Student: How does a binder grip a stretch of beta strands where aromatic and aliphatic side chains lie among small polar ones? That is the problem posed by our target, a HutD/Ves family protein from Klebsiella.

The target sequence is: DAPFLWRASIATLQADGPFSPFPGVDRVITLLAGRPLRLRGEEIDHPLALWQPWAFPGEWELSSVGIVEPGLDFNVMTQRGR

The starting binder, a nanobody, is: QWQLVESGGGLVQAGGSLRLSCTASGFTFSLDAMGWYRQTAGNEREWVAAILRDGSTYYADSVKGRFTISRDNAKNTVYLQMNSLKPEDTAVYYCAAFHVNNRNPLDISIYWGQGTPVTVSS

Tutor: Every structure and binding outcome here is a computer prediction, not a measurement. Each variant is compared with the parent, the best design so far. Numbering runs sequentially along each chain, without an antibody scheme.

Student: In the binder's CDR2, Leu52 rests against target Ala8, Ser9, Ile10 and Phe74. Does binding survive Leu52Val intact?

Tutor: No, it is predicted to weaken, and the variant has no reliable docked position. Valine is shorter and branches closer to the backbone, so it may fail to span that patch.

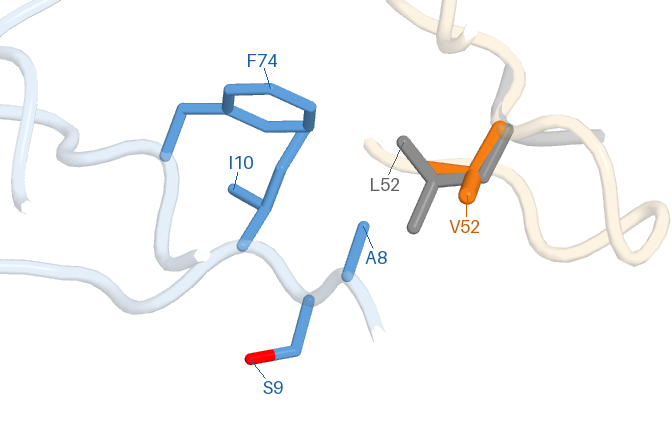
Leu52Val, overlaid on the parent's pose beside target Ala8, Ser9, Ile10 and Phe74, with the old side chain gray, the new one orange and target residues blue. Here and below, any dashes link polar atoms that lie close in one sampled model; a bond that most other predictions lack is treated as absent in the text.

Student: Pro105, in the binder's CDR3, touches target Phe4. If the parent acquires Pro105Ile, which way does binding move?

Tutor: Probably nowhere; the prediction stays about level. Isoleucine meets target Val28 and Thr78 instead, apparently an even trade. Proline stays.

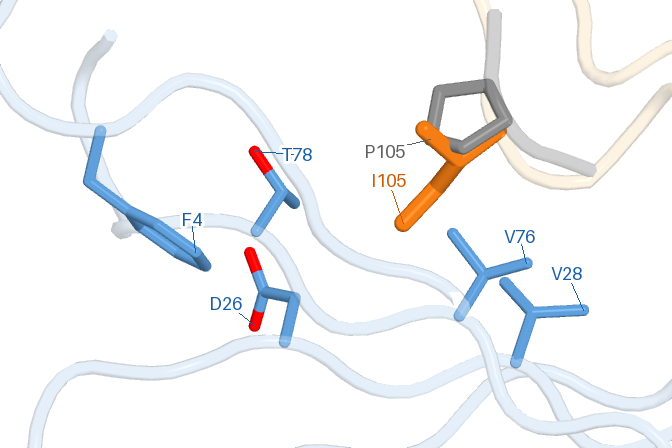
Pro105Ile with target Phe4, Val28 and Thr78.

Student: Binder Phe98 lies against target Leu32. Is binding gained or reduced with Phe98Leu?

Tutor: Gained, in the prediction, and this becomes the parent. Leu98 contacts target Phe74 instead. Binder Tyr37 and Ala96 now meet target Trp51, and binder Pro105 reaches target Trp6, while binder Asp32 and Leu106 lose target Trp6 and Ala55, respectively. A smaller nonpolar side chain may let the surrounding surfaces settle together.

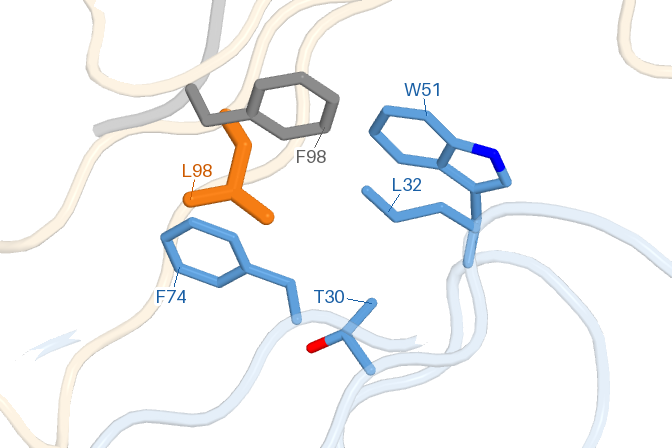
Phe98Leu with target Thr30, Leu32, Trp51 and Phe74.

Student: Binder Tyr58 touches target Ile10 and Leu72. Briefly, how does Tyr58Trp change binding?

Tutor: It leaves predicted binding about as it is. Tryptophan keeps target Leu72 and exchanges Ile10 for Thr12, so the larger ring seems to shift the contact without adding much. Tyrosine stays in this parent.

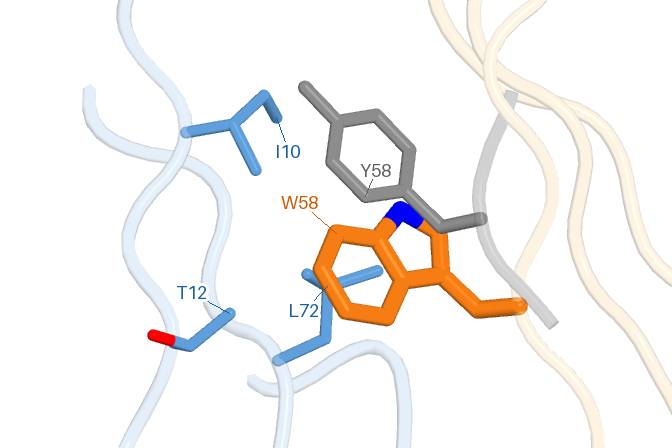
Tyr58Trp with target Ile10, Thr12 and Leu72.

Student: Binder Ala96 touches target Trp51, and binder Ile108 touches target Val28, Pro53 and Val76. Up, down or flat after Ala96Met + Ile108Leu?

Tutor: Up, by prediction, and both edits carry forward. Met96 only grazes target Leu32, while Leu108 keeps target Val28 and Pro53 and trades Val76 for Phe74. Leucine's shape may suit that aromatic neighbor, but neither edit is tested alone, so neither can take the credit.

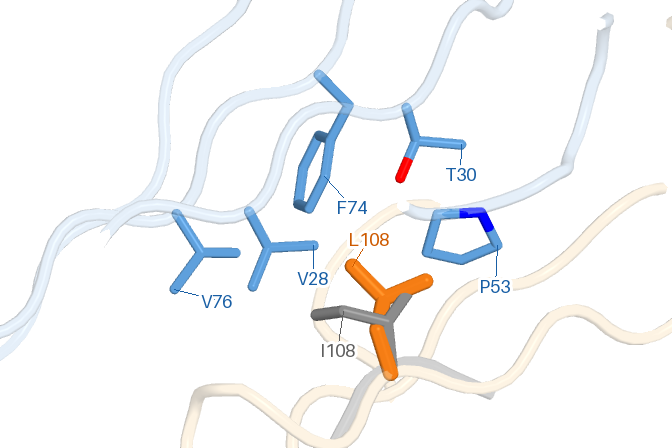
Ile108Leu, one edit of the pair, with target Val28, Pro53, Phe74 and Val76.

Student: Binder Leu98 sits against target Phe74. Does binding come through Leu98Tyr intact?

Tutor: No, modelled binding weakens sharply, and no dependable bound arrangement emerges. Tyrosine restores aromatic bulk and adds a hydroxyl, which is probably costly to bury among nonpolar groups.

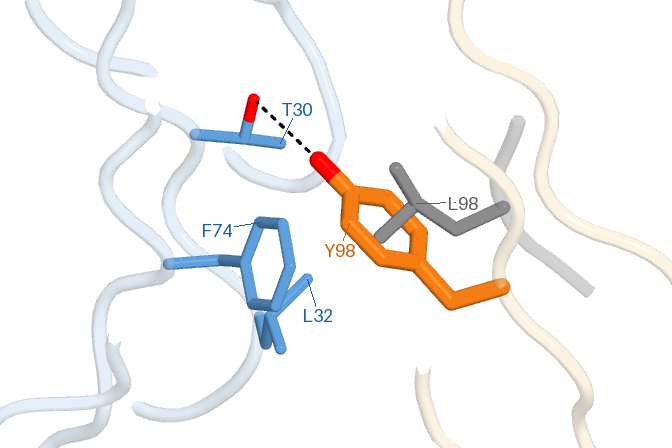
Leu98Tyr with target Thr30, Leu32 and Phe74.

Student: Binder Leu108 contacts target Val28, Pro53 and Phe74. Suppose the parent takes on Leu108Phe: where does binding go?

Tutor: Downward, the model suggests. The ring keeps target Phe74 but otherwise moves to Thr30 and Leu32. Binder Leu98 and Pro105 gain contacts, yet binder Ala33 loses target Phe74, and two hydrogen bonds disappear: binder Tyr37 to target Trp51, and binder Asn102 to target Trp6. The extra bulk may push the interface out of register.

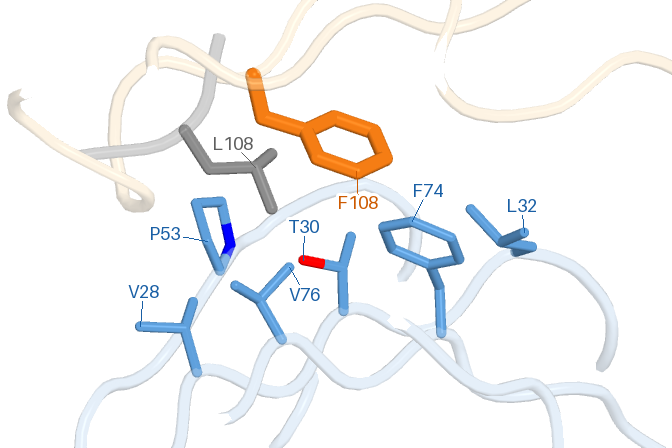
Leu108Phe with target Val28, Thr30, Leu32, Pro53 and Phe74.

Student: From that same leucine, on target Val28, Pro53 and Phe74, is binding gained or reduced with Leu108Ser?

Tutor: Greatly reduced, as computed. Serine makes no lasting contact with the target, although binder Asn102 gains packing against target Trp6. A small polar group probably leaves this greasy patch uncovered. Leucine stays.

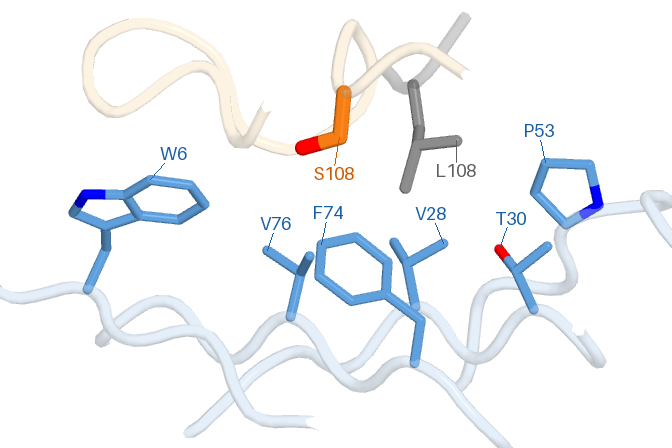
Leu108Ser with target Trp6, Val28, Pro53 and Phe74.

Student: Binder Val100 nestles against target Trp6, Phe74 and Val76. What does Val100Ile do?

Tutor: It erodes predicted binding. Isoleucine touches the same residues, but the hydrogen bond from binder Asn102 to target Trp6 is lost. Perhaps the added carbon nudges the loop out of place.

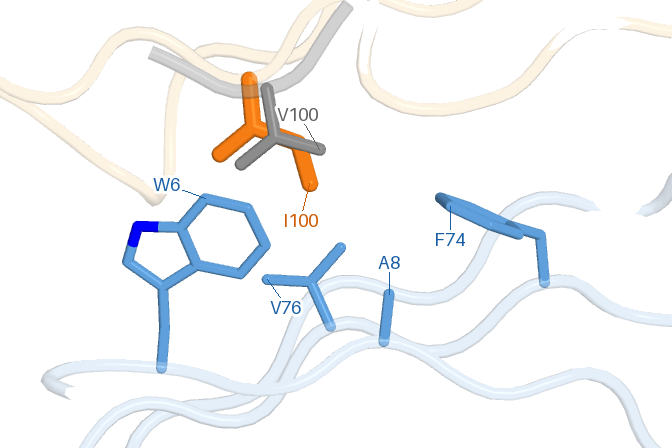
Val100Ile with target Trp6, Phe74 and Val76.

Student: Binder Arg103 forms a salt bridge with target Asp1. Is binding up, down or flat after Arg103Lys?

Tutor: Essentially flat in the model. Lysine loses the bridge and merely brushes target Phe4, which suggests that this charge pair contributes little. Arginine is retained.

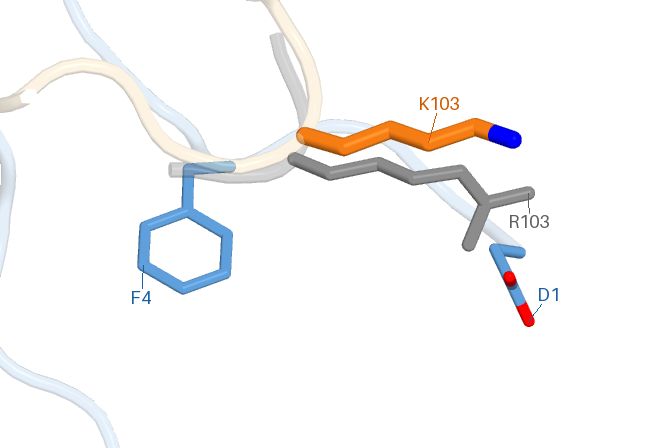
Arg103Lys with target Asp1 and Phe4.

Student: Back at binder Leu98, against target Phe74, does binding survive Leu98His?

Tutor: No, it is predicted to fall steeply, and the binder cannot be placed with confidence. Histidine's ring nitrogens likely lack hydrogen-bond partners here.

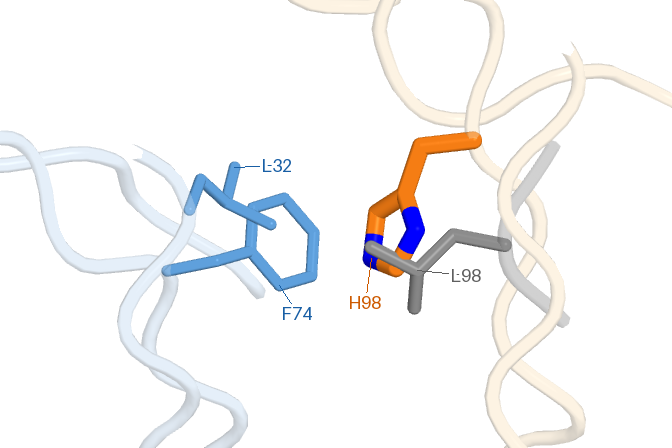
Leu98His with target Leu32 and Phe74.

Student: And if that leucine on target Phe74 undergoes Leu98Asn, which direction would binding take?

Tutor: Far downward, the prediction says, again without a trustworthy placement. Asparagine is close to leucine in size, so polarity is the likelier problem.

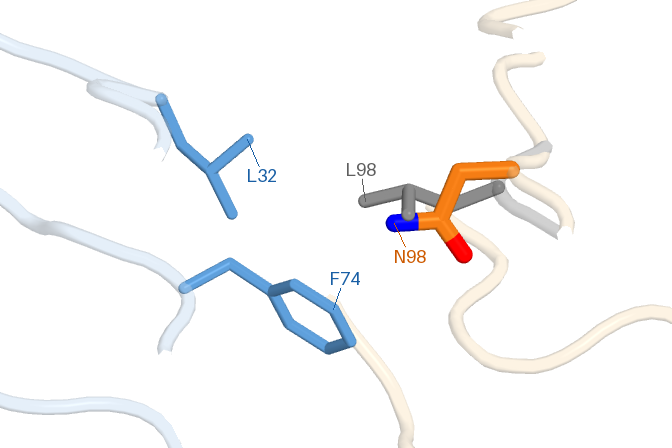
Leu98Asn, overlaid on the parent's pose, with target Leu32 and Phe74.

Student: In this parent, binder Tyr58 touches only target Ile10. Does Tyr58Phe gain or reduce binding?

Tutor: Neither; computed binding is about unchanged. Phenylalanine still meets target Ile10, so the hydroxyl appears dispensable. The parent stands.

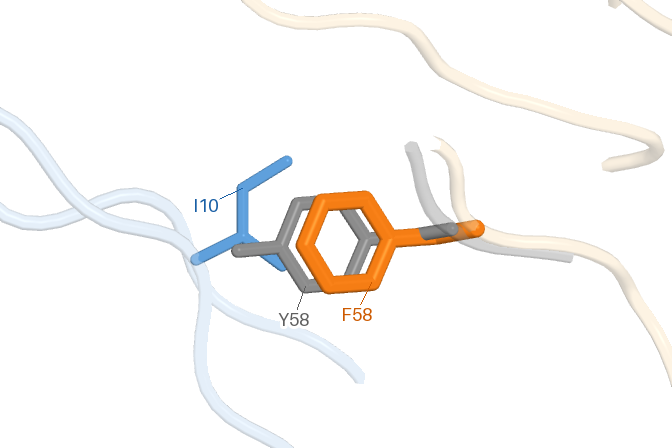
Tyr58Phe with target Ile10.

Student: Binder Leu52 touches target Ser9, Ile10 and Phe74, and binder Tyr58 shares that Ile10. How does Leu52Tyr + Tyr58Ala change binding?

Tutor: It severely erodes modelled binding. Tyr52 keeps leucine's partners and adds target Ala8, including a hydrogen bond to its backbone, but Ala58 only skims target Thr12 and Leu72. Binder Leu98 and Asn102 gain packing, while the hydrogen bonds to target Trp51 and Trp6 vanish and binder Leu108 loses target Pro53. Crowding at 52, the missing ring at 58, or both could be responsible.

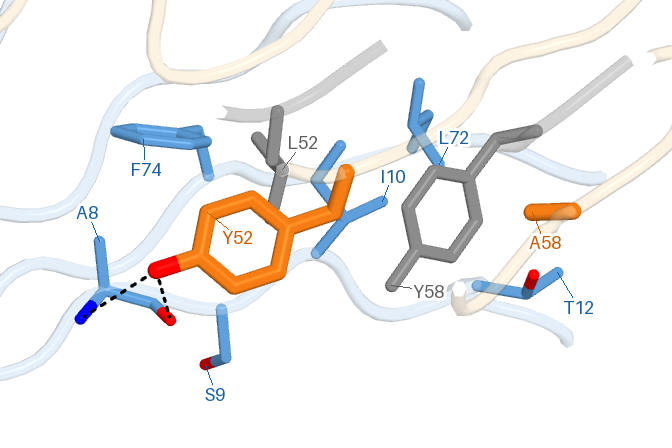
Leu52Tyr + Tyr58Ala with target Ala8, Ser9, Ile10, Thr12, Leu72 and Phe74.

Student: Binder Met96 grazes target Leu32, and binder Val100 meets target Trp6, Phe74 and Val76. Up, down or flat with Met96Glu + Val100Trp?

Tutor: Down, by a large predicted margin, with no convincing complex to inspect. A charge beside nonpolar surface and a bulky ring in valine's place are both plausible causes, and this variant cannot separate them.

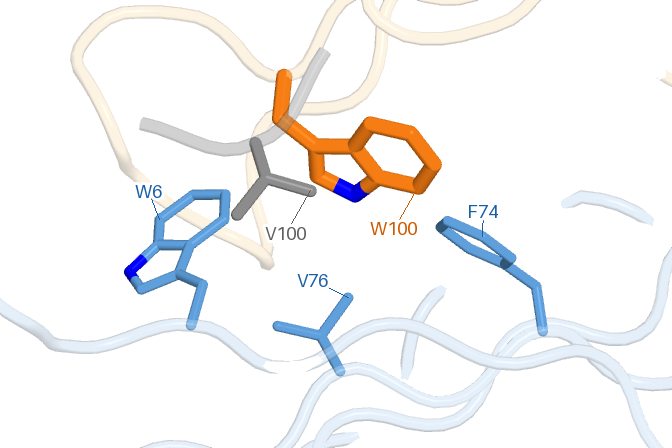
Val100Trp, one edit of the pair, with target Trp6, Phe74 and Val76.

Student: Binder Tyr58 still rests on target Ile10. Does binding survive Tyr58Trp intact in the present parent?

Tutor: Yes, and it is predicted to improve greatly, so the edit is kept. Trp58 spans target Ile10 and Leu72, and binder Leu98 adds target Leu32. The broader ring probably covers more nonpolar surface. The same edit is neutral without Ala96Met + Ile108Leu, which suggests that the pair changes how the binder sits, though the contacts do not show how.

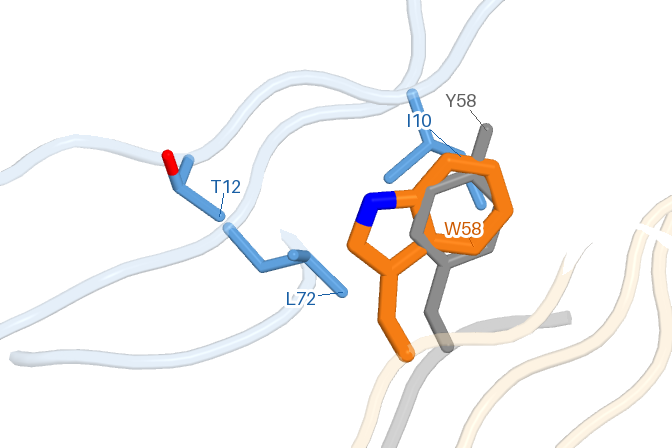
Tyr58Trp with target Ile10, Thr12 and Leu72.

Student: Which design comes out best overall?

Tutor: The one carrying Tyr58Trp + Ala96Met + Phe98Leu + Ile108Leu. Its predicted binding is far better than the starting design's, and its interface is modelled with confidence.

Its sequence is: QWQLVESGGGLVQAGGSLRLSCTASGFTFSLDAMGWYRQTAGNEREWVAAILRDGSTWYADSVKGRFTISRDNAKNTVYLQMNSLKPEDTAVYYCMALHVNNRNPLDLSIYWGQGTPVTVSS

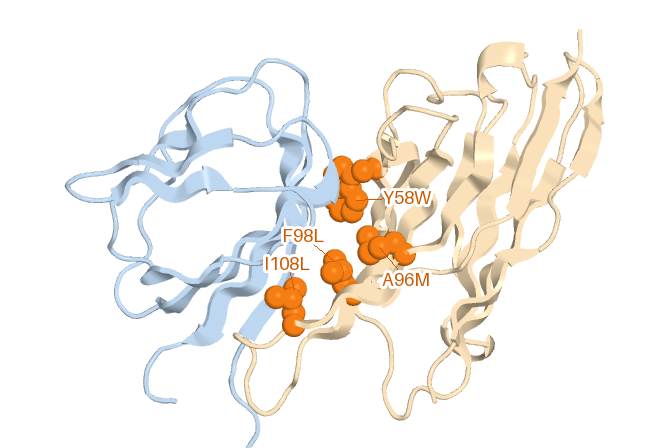
The whole final complex, with the target pale blue, the binder pale orange and side chains that differ from the start as orange spheres.

Student: So what does this target want from a binder?

Tutor: The predictions favor nonpolar side chains of closely matched size. Target Phe74 is the hub, met by binder Ala33, Leu52, Leu98, Val100 and Leu108. Among the residues tried, leucine is preferred at binder positions 52 and 98, valine at 100, and leucine at 108 alongside Met96. In that setting, binder position 58 favors tryptophan across target Ile10 and Leu72.

Around this core, binder Tyr37, Ile110 and Trp112 meet target Trp51, binder Trp47 covers target Ala33 and Leu72, and binder Leu106 lies on target Val28, though none of these is varied. The best model also has hydrogen bonds from binder Tyr37 to target Trp51 and the Leu32 backbone, and from binder Asn102 to target Trp6. Binder positions 103 and 105 tolerate the edits tried.

On the binder, the predictions disfavor polar side chains at 98 and 108, extra bulk at 98, 100 and 108, and shortening to valine at 52. They also favor revisiting a neutral edit once the parent has changed.